# Mutating an antibody Fv against an Acinetobacter DUF3298 protein

The starting design was an antibody Fv modeled against a DUF3298 domain-containing protein from Acinetobacter, with its heavy-chain CDR3 lying across the target's strands. All structures and binding effects here were computed from predicted interfaces, and none was measured.

Target: MKLSHLAVETYNDPNSLKEVVGLSFIGSSDSFHFAVPHNDIQNIKVVDANGRFMLSYHGLNVSLDEQTAKALQEKINEVKSKS

Starting design: VH: QVQLPESGPRLVKPSETLSLTCSVSGESITNDKYAWTWIRQHPGKGLEWIGNILNEELSNYSPSLKTRLTISIDTSKNQFYLRLNSATAADTAVYYCARSRFVFGLLNRAVLTMDVWGQGTTVTVSS VL: DIVMTQSPLSLPVTPGEPASISCRSSQSLLDENNYSSVDWYLQKPGQSPQLLIYLISKRFSGVPDRFSGSGSGTYFTLKISRVEAEDVGVYYCMQNNIYSSTFGQGTKVEIK

Predicted complex (target, then binder):
């Protein structure tokens, strides 16, 4: 999936009442969202494998283009610095 | 303190292009937490979603307007725009711009909610 | 295209009484996790619309707790536990798919 937009927000999960970081990956015709516990954000990795960029999180791997990978890393760093 | 004044001509002749500007103040239009939305309301009628723009490469249009509609963004001016070609009297309405915020929950897809609205501008399409 | 159908379209109320507005979608709004999203907006007389409820049941900042939302799939409800004079206006539900959103027709709430 070619990604056009990345949205990141910290919010309280309504079921667990814990703070989470939501990540929405948005393409031209499809999107997906998942949430990471705020205290687990350091386990999100942006991996560069010979120019193939990936999000890695507990066995989940998502292919990213370079622009999205850089944006994700910046957002992760922002969330870490606000903790 | 975010404000979204709409501006543009109040009268448009049939067959001409309806063009509106939304000026964003109090927030950067490049903030990736937000998308930017146009809505209209015909006289005595309800709200109609026109479309949105997330960035320079991604805009979405109501199917009924898609063939005549362009939504664009100018990040240097902190503005986004509505162009509706080949205007008719049926395009007479109050036009609103809005800030749409990505909201999250237990959903597996992104959704948007319009948390800030402009004051609206009336456009009349008449001979 | 998803059509959102509101009922009733006109709702005269007595202050202090409860009010209920329904919104039905022409197709299921469930995502792959079996969750749905619908917004509610209020347009008071002479004003721009304002966000009231998002994610079916979340009150936007500053919205009184007499407003509540519920529902899933194809049927959604906004309730006002005790209507106040300031609650008059037109209420709209909206399905908020980022690629194509649609409003309901509106429900006009007025004091009788």
């Amino acid at each position: 999936m070619k990604l056009s937009h990345l949205a990141v927000e910290t919010y309280n999960d309504p079921n667990s009442l814990k703070e989470v970081v939501g990540l929405s990956f948005i393409g031209s015709s499809d999107s997906f969202h998942f949430a990471v516990p705020h205290n687990d954000i350091q386990n999100i990795k942006v991996v560069d494998a010979n120019g193939r960029f990936m999000l890695s999180y507990h066995g989940l791997n998502v292919s990213l283009d370079e622009q999205t990978a850089k944006a994700l890393q910046e957002k992760i760093n922002e969330v870490k610095s606000k903790s | 303190q975010v404000q979204l004044p709409e501006s543009g001509p109040r009268l448009v002749k049939p067959s001409e292009t309806l063009s509106l500007t939304c000026s964003v103040s109090g927030e950067s239009i490049t903030n990736d937490k937000y998308a930017w939305t146009w809505i209209r309301q015909h006289p005595g009628k309800g709200l109609e979603w026109i479309g949105n723009i997330l960035n320079e490469e991604l805009s979405n249009y109501s199917p009924s307007l898609k063939t005549r509609l362009t939504i664009s963004i100018d990040t240097s001016k902190n503005q986004f725009y509505l162009r509706l070609n080949s205007a008719t009297a049926a395009d007479t309405a109050v036009y609103y711009c809005a800030r749409s915020r990505f909201v999250f929950g237990l959903l597996n897809r992104a959704v948007l909610t319009m948390d800030v609205w402009g004051q609206g501008t009336t456009v009349t399409v008449s001979s | 295209d998803i059509v959102m159908t509101q009922s009733p379209l006109s709702l005269p109320v007595t202050p202090g009484e409860p009010a209920s507005i329904s919104c039905r979608s022409s197709q299921s709004l469930l995502d792959e996790n079996n969750y749905s999203s619908v917004d509610w907006y209020l347009q008071k007389p002479g004003q721009s619309p304002q966000l009231l409820i998002y994610l079916i049941s979340k009150r936007f900042s500053g919205v009184p707790d007499r407003f509540s939302g519920s529902g899933s799939g194809t049927y959604f409800t906004l309730k006002i536990s005790r209507v106040e004079a300031e609650d008059v206006g037109v209420y709209y539900c909206m399905q908020n798919n980022i690629y194509s959103s649609t409003f309901g027709q509106g429900t006009k709430v007025e004091i009788k």

Binder residues carry the prefix H: (heavy) or L: (light), and unprefixed residues belong to the target. Numbering is sequential along each chain, not an antibody scheme.

In CDR-H3, H:F102 rested on H5, A7 and I26, and H:F104 covered a patch including A7, E9, Y11 and G22. H:R101 and H:R109 formed salt bridges with E9 and D30. H:D32, H:L54 and H:N55 gathered around S4 and H5, while L:I98 met I26 and L:Y99 lay along the G27–D30 loop. Each variant was made from the baseline, the best design up to that point.

## 1. Position L:99

With Y to R at position L:99, predicted binding went up. The CDR-L3 tyrosine had lain against I26 and S28–D30, hydrogen bonding to the backbone of G27 and D30. Arginine kept those bonds but nestled only against S29. Its flexible hydrogen-bond donor may suit the loop's exposed carbonyls, although changes elsewhere could also have contributed: H:E57 paired with K2, and H:N108 reached Y11 and A35. This became the baseline.

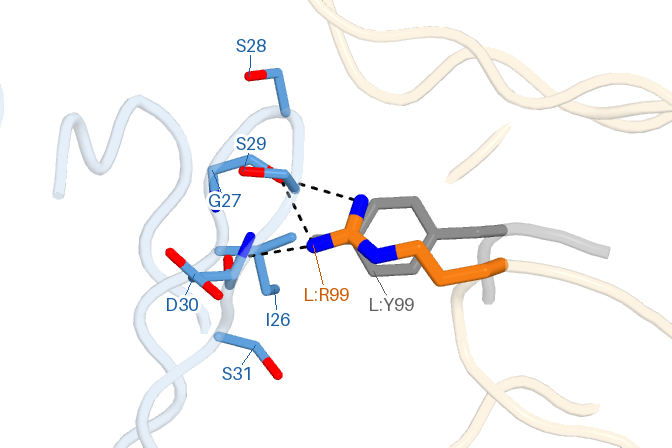
Y to R at position L:99 beside target residues I26–S31, with the old side chain gray, the new one orange and the target blue. The close-ups each come from a single predicted structure, whose polar contacts are dashed; the text follows the consensus of the predictions, so the two can differ.

## 2. Positions H:54 and H:107

The variant with L to Y at position H:54 and L to N at position H:107 was expected to bind more weakly than the baseline. In CDR-H2, tyrosine met H5 and I26 just as leucine had. In CDR-H3, asparagine grazed N15, where leucine had made no lasting contact. These contacts did not explain the decline, and both mutations were dropped.

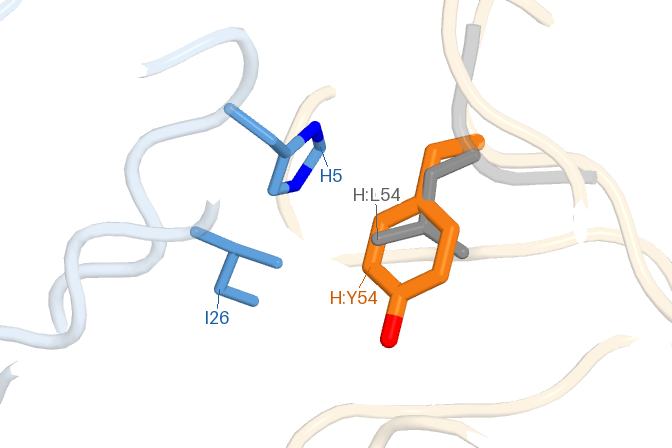
L to Y at position H:54, with target residues H5 and I26.

## 3. Positions H:106 and L:99

For L to I at position H:106 together with R to Y at position L:99, computed binding strength shrank. Isoleucine only brushed N15. The restored tyrosine spread over I26–S29 and kept the bonds to the loop backbone, but the H:E57 salt bridge to K2 disappeared. The result agreed with variant 1 in favoring arginine, though isoleucine may have shared the cost. The baseline stayed.

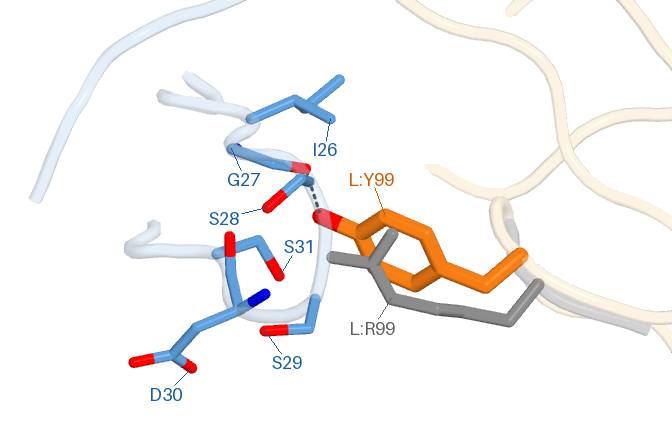
R to Y at position L:99, with target residues I26–S31.

## 4. Positions H:106 and H:108

Carrying L to V at position H:106 and N to G at position H:108, the binder was predicted to attach more firmly. Valine settled against P14 and N15, where leucine had found no steady partner. H:N108 had bonded to Y11 and leaned on A35, whereas glycine used its backbone to hydrogen bond with Y11 and S24. The backbone of H:L107 also reached Y11.

Smaller side chains plausibly let CDR-H3 lie closer to the strands, but the two effects were not separated. Both mutations entered the baseline.

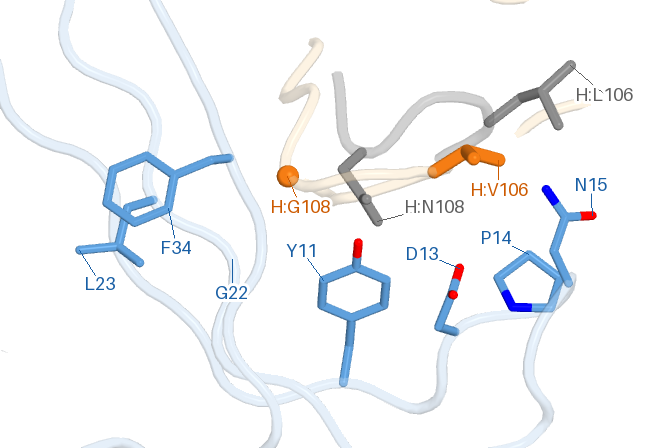
N to G at position H:108 and L to V at position H:106, near target residues Y11, P14, N15 and G22.

## 5. Position H:107

The modeled complex suggested that L to M at position H:107 did not appreciably change binding. Methionine kept the backbone bond to Y11 and added one to D13. These were main-chain contacts, so exchanging one hydrophobic side chain for another may have mattered little. Leucine stayed.

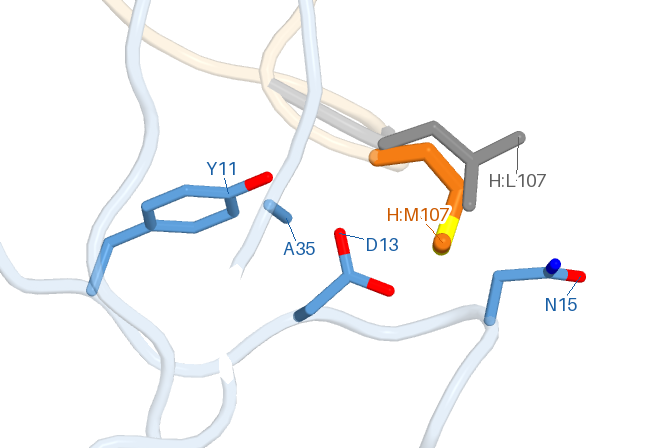
L to M at position H:107, with target residues Y11, D13, N15 and A35.

## 6. Positions H:101 and H:107

The variant with R to Y at position H:101 and L to S at position H:107 performed far worse than the baseline in the prediction. Tyrosine lost the salt bridge to E9 and found no replacement. Serine gave up the backbone bond to Y11, only skimming Y11 and H33. Either loss could have loosened CDR-H3, and neither mutation was kept.

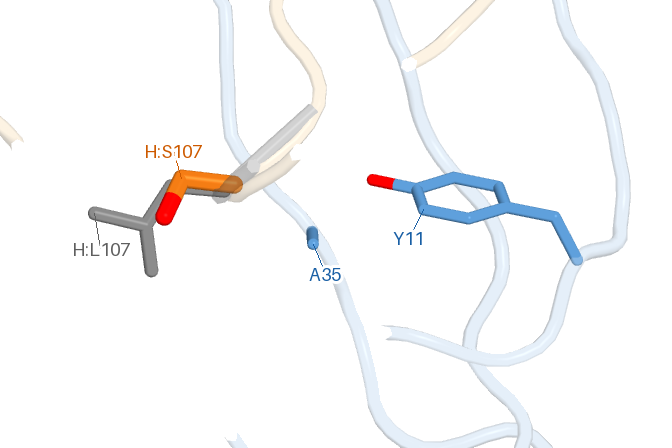
L to S at position H:107, with target residues Y11 and A35.

## 7. Positions H:102 and H:104

When F to E at position H:102 and F to L at position H:104 were applied, predicted binding fell sharply. The phenylalanines had covered H5, A7 and I26 and the neighboring surface from A7 to Y11 and G22. The variant could not be placed reliably, so its contacts were unknown. A charge on a largely nonpolar patch and the loss of a broad ring were both plausible causes. The pair was discarded.

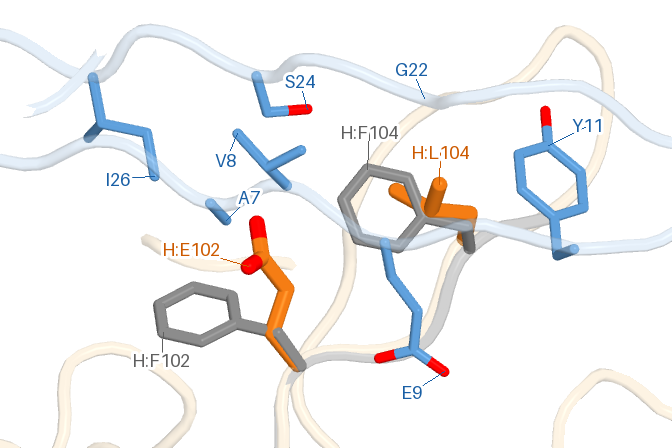
F to E at position H:102 and F to L at position H:104, laid onto the baseline pose near target residues A7, Y11, G22 and I26.

## 8. Positions H:107 and L:38

The variant with L to N at position H:107 and V to L at position L:38 was expected to bind more strongly than the baseline. Asparagine kept the backbone bond to Y11, added one to D13 and hydrogen bonded to N15, a polar partner suited to its amide. Position L:38 in CDR-L1 had no steady target contact before or after, although nearby L:E32 gained a bond to H33.

The same asparagine had only grazed N15 in variant 2, so the remodeled loop may have positioned it better. An indirect contribution from L:L38 remained possible, and both mutations were carried forward.

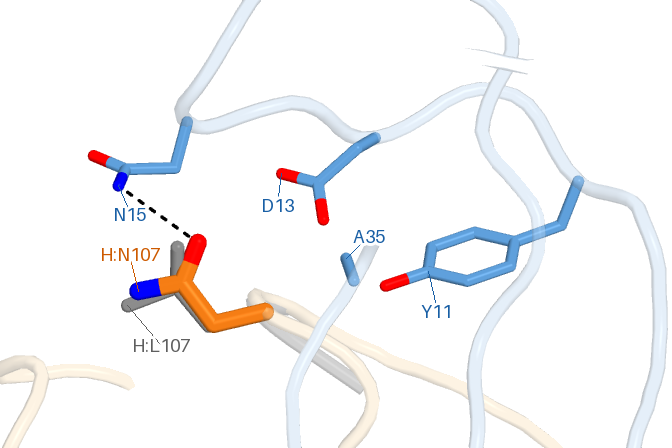
L to N at position H:107, with target residues Y11, D13, N15 and A35.

## 9. Position H:57

With E to T at position H:57, computed binding strength held about level. By now the CDR-H2 glutamate only glanced off K2, and threonine made an equally faint contact with S4. The charge therefore seemed dispensable in this baseline, which was left unchanged.

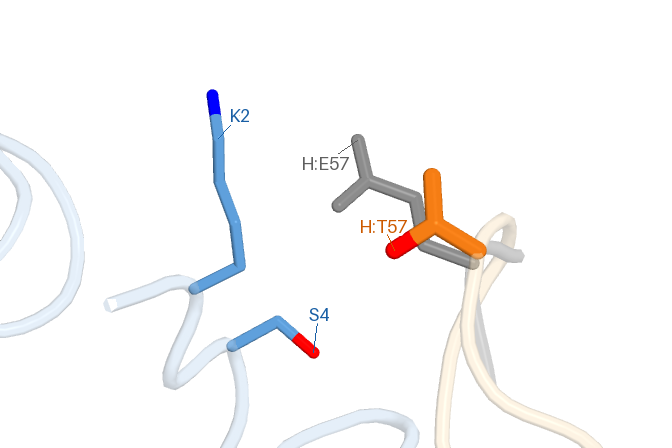
E to T at position H:57, with target residues K2 and S4.

## 10. Position H:32

Carrying D to F at position H:32, the binder was predicted to attach about as firmly. The backbone bond from CDR-H1 to H5 survived, while the salt bridge to K75 gave way to ring contacts with Q67, T68 and A71. The new packing may have offset the lost charge pair. Aspartate was retained.

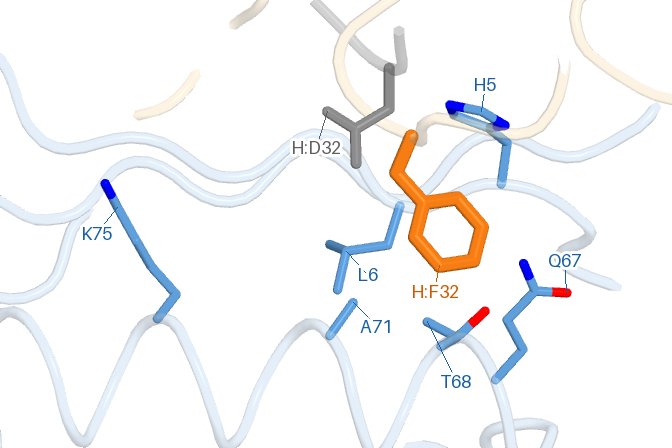
D to F at position H:32, with target residues H5, Q67, T68, A71 and K75.

## 11. Position H:58

The modeled complex indicated that L to V at position H:58 left binding essentially unchanged. Leucine had touched S4 and G27, and the shorter valine touched G27 and S28. These small residues apparently accommodated either aliphatic side chain. Leucine stayed.

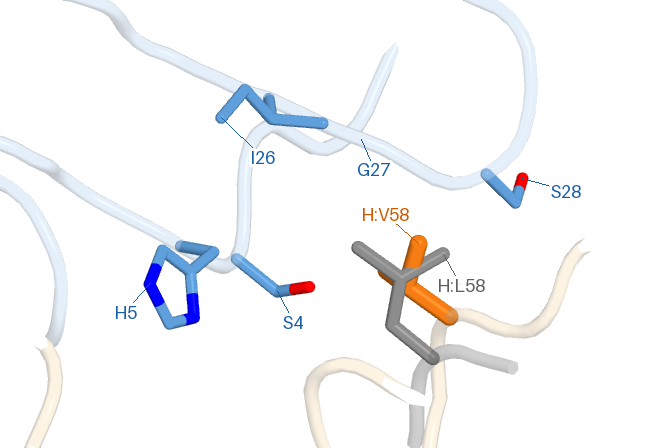
L to V at position H:58, with target residues S4, G27 and S28.

## 12. Position H:102

The variant with F to I at position H:102 performed far worse than the baseline in the prediction. Phenylalanine had spanned H5, A7 and I26, and with isoleucine no dependable binding arrangement emerged. This lone mutation suggested that hydrophobicity was not enough and that the site needed the ring's reach or flat shape. Phenylalanine was kept.

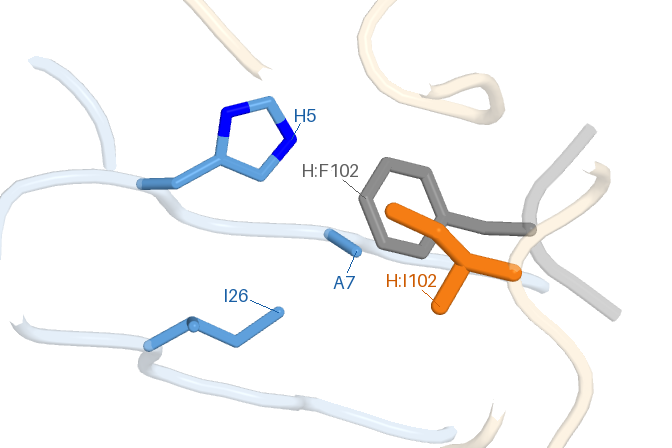
F to I at position H:102, with target residues H5, A7 and I26.

## 13. Positions H:58 and H:104

When L to P at position H:58 and F to R at position H:104 were applied, predicted binding dropped steeply. The old side chains had met S4 and G27, and A7–E9, Y11 and G22, respectively. The variant's placement was too uncertain to read. Proline may have distorted CDR-H2, or arginine may have fitted poorly where a ring had lain over G22, despite nearby E9. Neither was adopted.

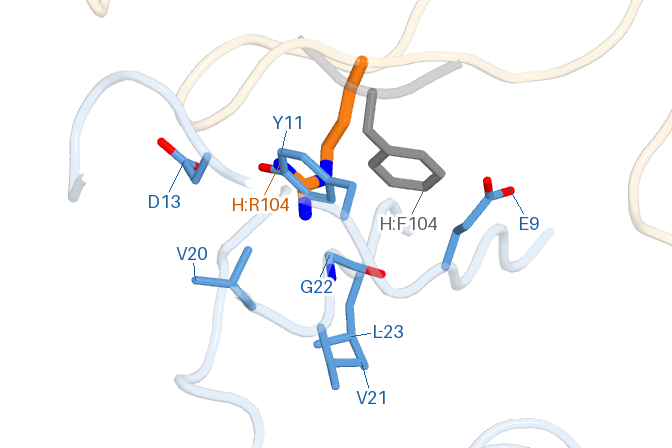
F to R at position H:104, laid onto the baseline pose near target residues E9, Y11, D13 and G22.

## 14. Positions L:98 and L:99

The variant with I to V at position L:98 and R to T at position L:99 was expected to bind much more weakly. Isoleucine had rested on I26, and arginine had bonded to the backbone of G27, S28 and D30. The variant gave no trustworthy complex. Both replacements were shorter and may have left CDR-L3 unable to reach its partners. The baseline stood.

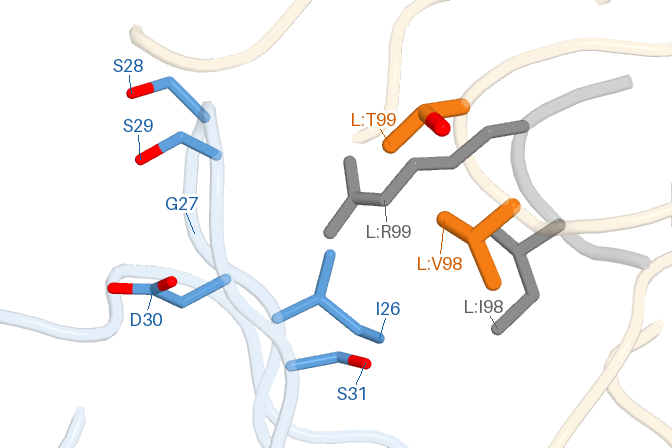
R to T at position L:99 and I to V at position L:98, with target residues I26–S31.

## 15. Positions L:32 and L:99

For E to D at position L:32 with R to H at position L:99, computed binding strength stayed about the same. The shorter aspartate lost the bond to H33. Histidine bonded only to the G27 backbone but lay against S29 and D30. That packing may have compensated, and a full positive charge did not appear essential. Neither mutation was kept.

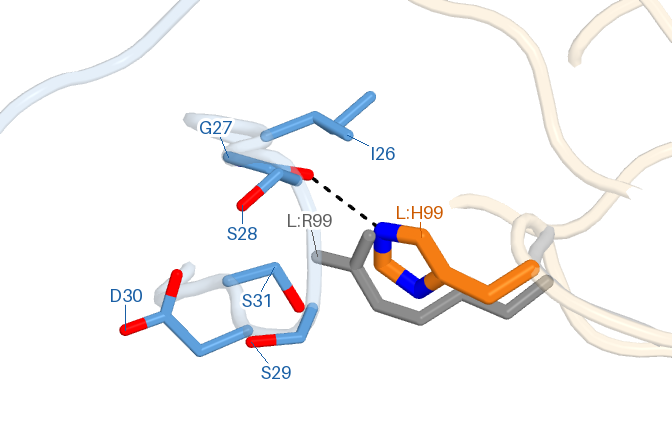
R to H at position L:99, with target residues I26–S31.

## The final design

The best design overall was variant 8, which carried H:V106, H:N107, H:G108, L:L38 and L:R99. It was predicted to bind far better than the starting design, with moderate confidence in the modeled interface.

Final design: VH: QVQLPESGPRLVKPSETLSLTCSVSGESITNDKYAWTWIRQHPGKGLEWIGNILNEELSNYSPSLKTRLTISIDTSKNQFYLRLNSATAADTAVYYCARSRFVFGVNGRAVLTMDVWGQGTTVTVSS VL: DIVMTQSPLSLPVTPGEPASISCRSSQSLLDENNYSSLDWYLQKPGQSPQLLIYLISKRFSGVPDRFSGSGSGTYFTLKISRVEAEDVGVYYCMQNNIRSSTFGQGTKVEIK

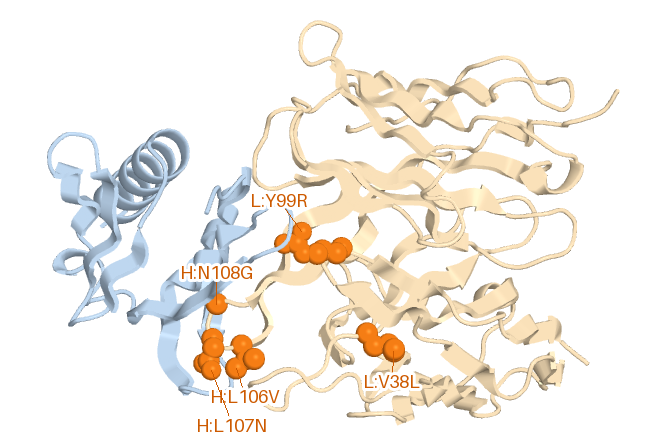
The whole final complex, with the target pale blue, the binder pale orange and side chains that differ from the start as orange spheres.

## What the target wanted

The predictions favored aromatic cover on the strands. The clearest case was H:F102 over H5, A7 and I26. H:F104 over A7–Y11 and G22 also seemed worth keeping, though it was only replaced alongside other mutations.

They also favored a close-lying CDR-H3, with compact H:V106 against N15, polar H:N107 bonding to it, and H:G108 offering its backbone to Y11 and S24. At the G27–D30 loop, arginine at L:99 was preferred to tyrosine and histidine appeared tolerable, with L:I98 alongside on I26. Positions H:32, H:57 and H:58 each accepted a substitution without predicted gain.

The changes to avoid were removing the H:102 ring and, on the evidence of paired mutations, replacing H:F104 or shortening L:98 and L:99 together. Tyrosine at H:101 with serine at H:107 was also strongly disfavored, although the H:R101 salt bridge to E9 was not a steady feature of the final model.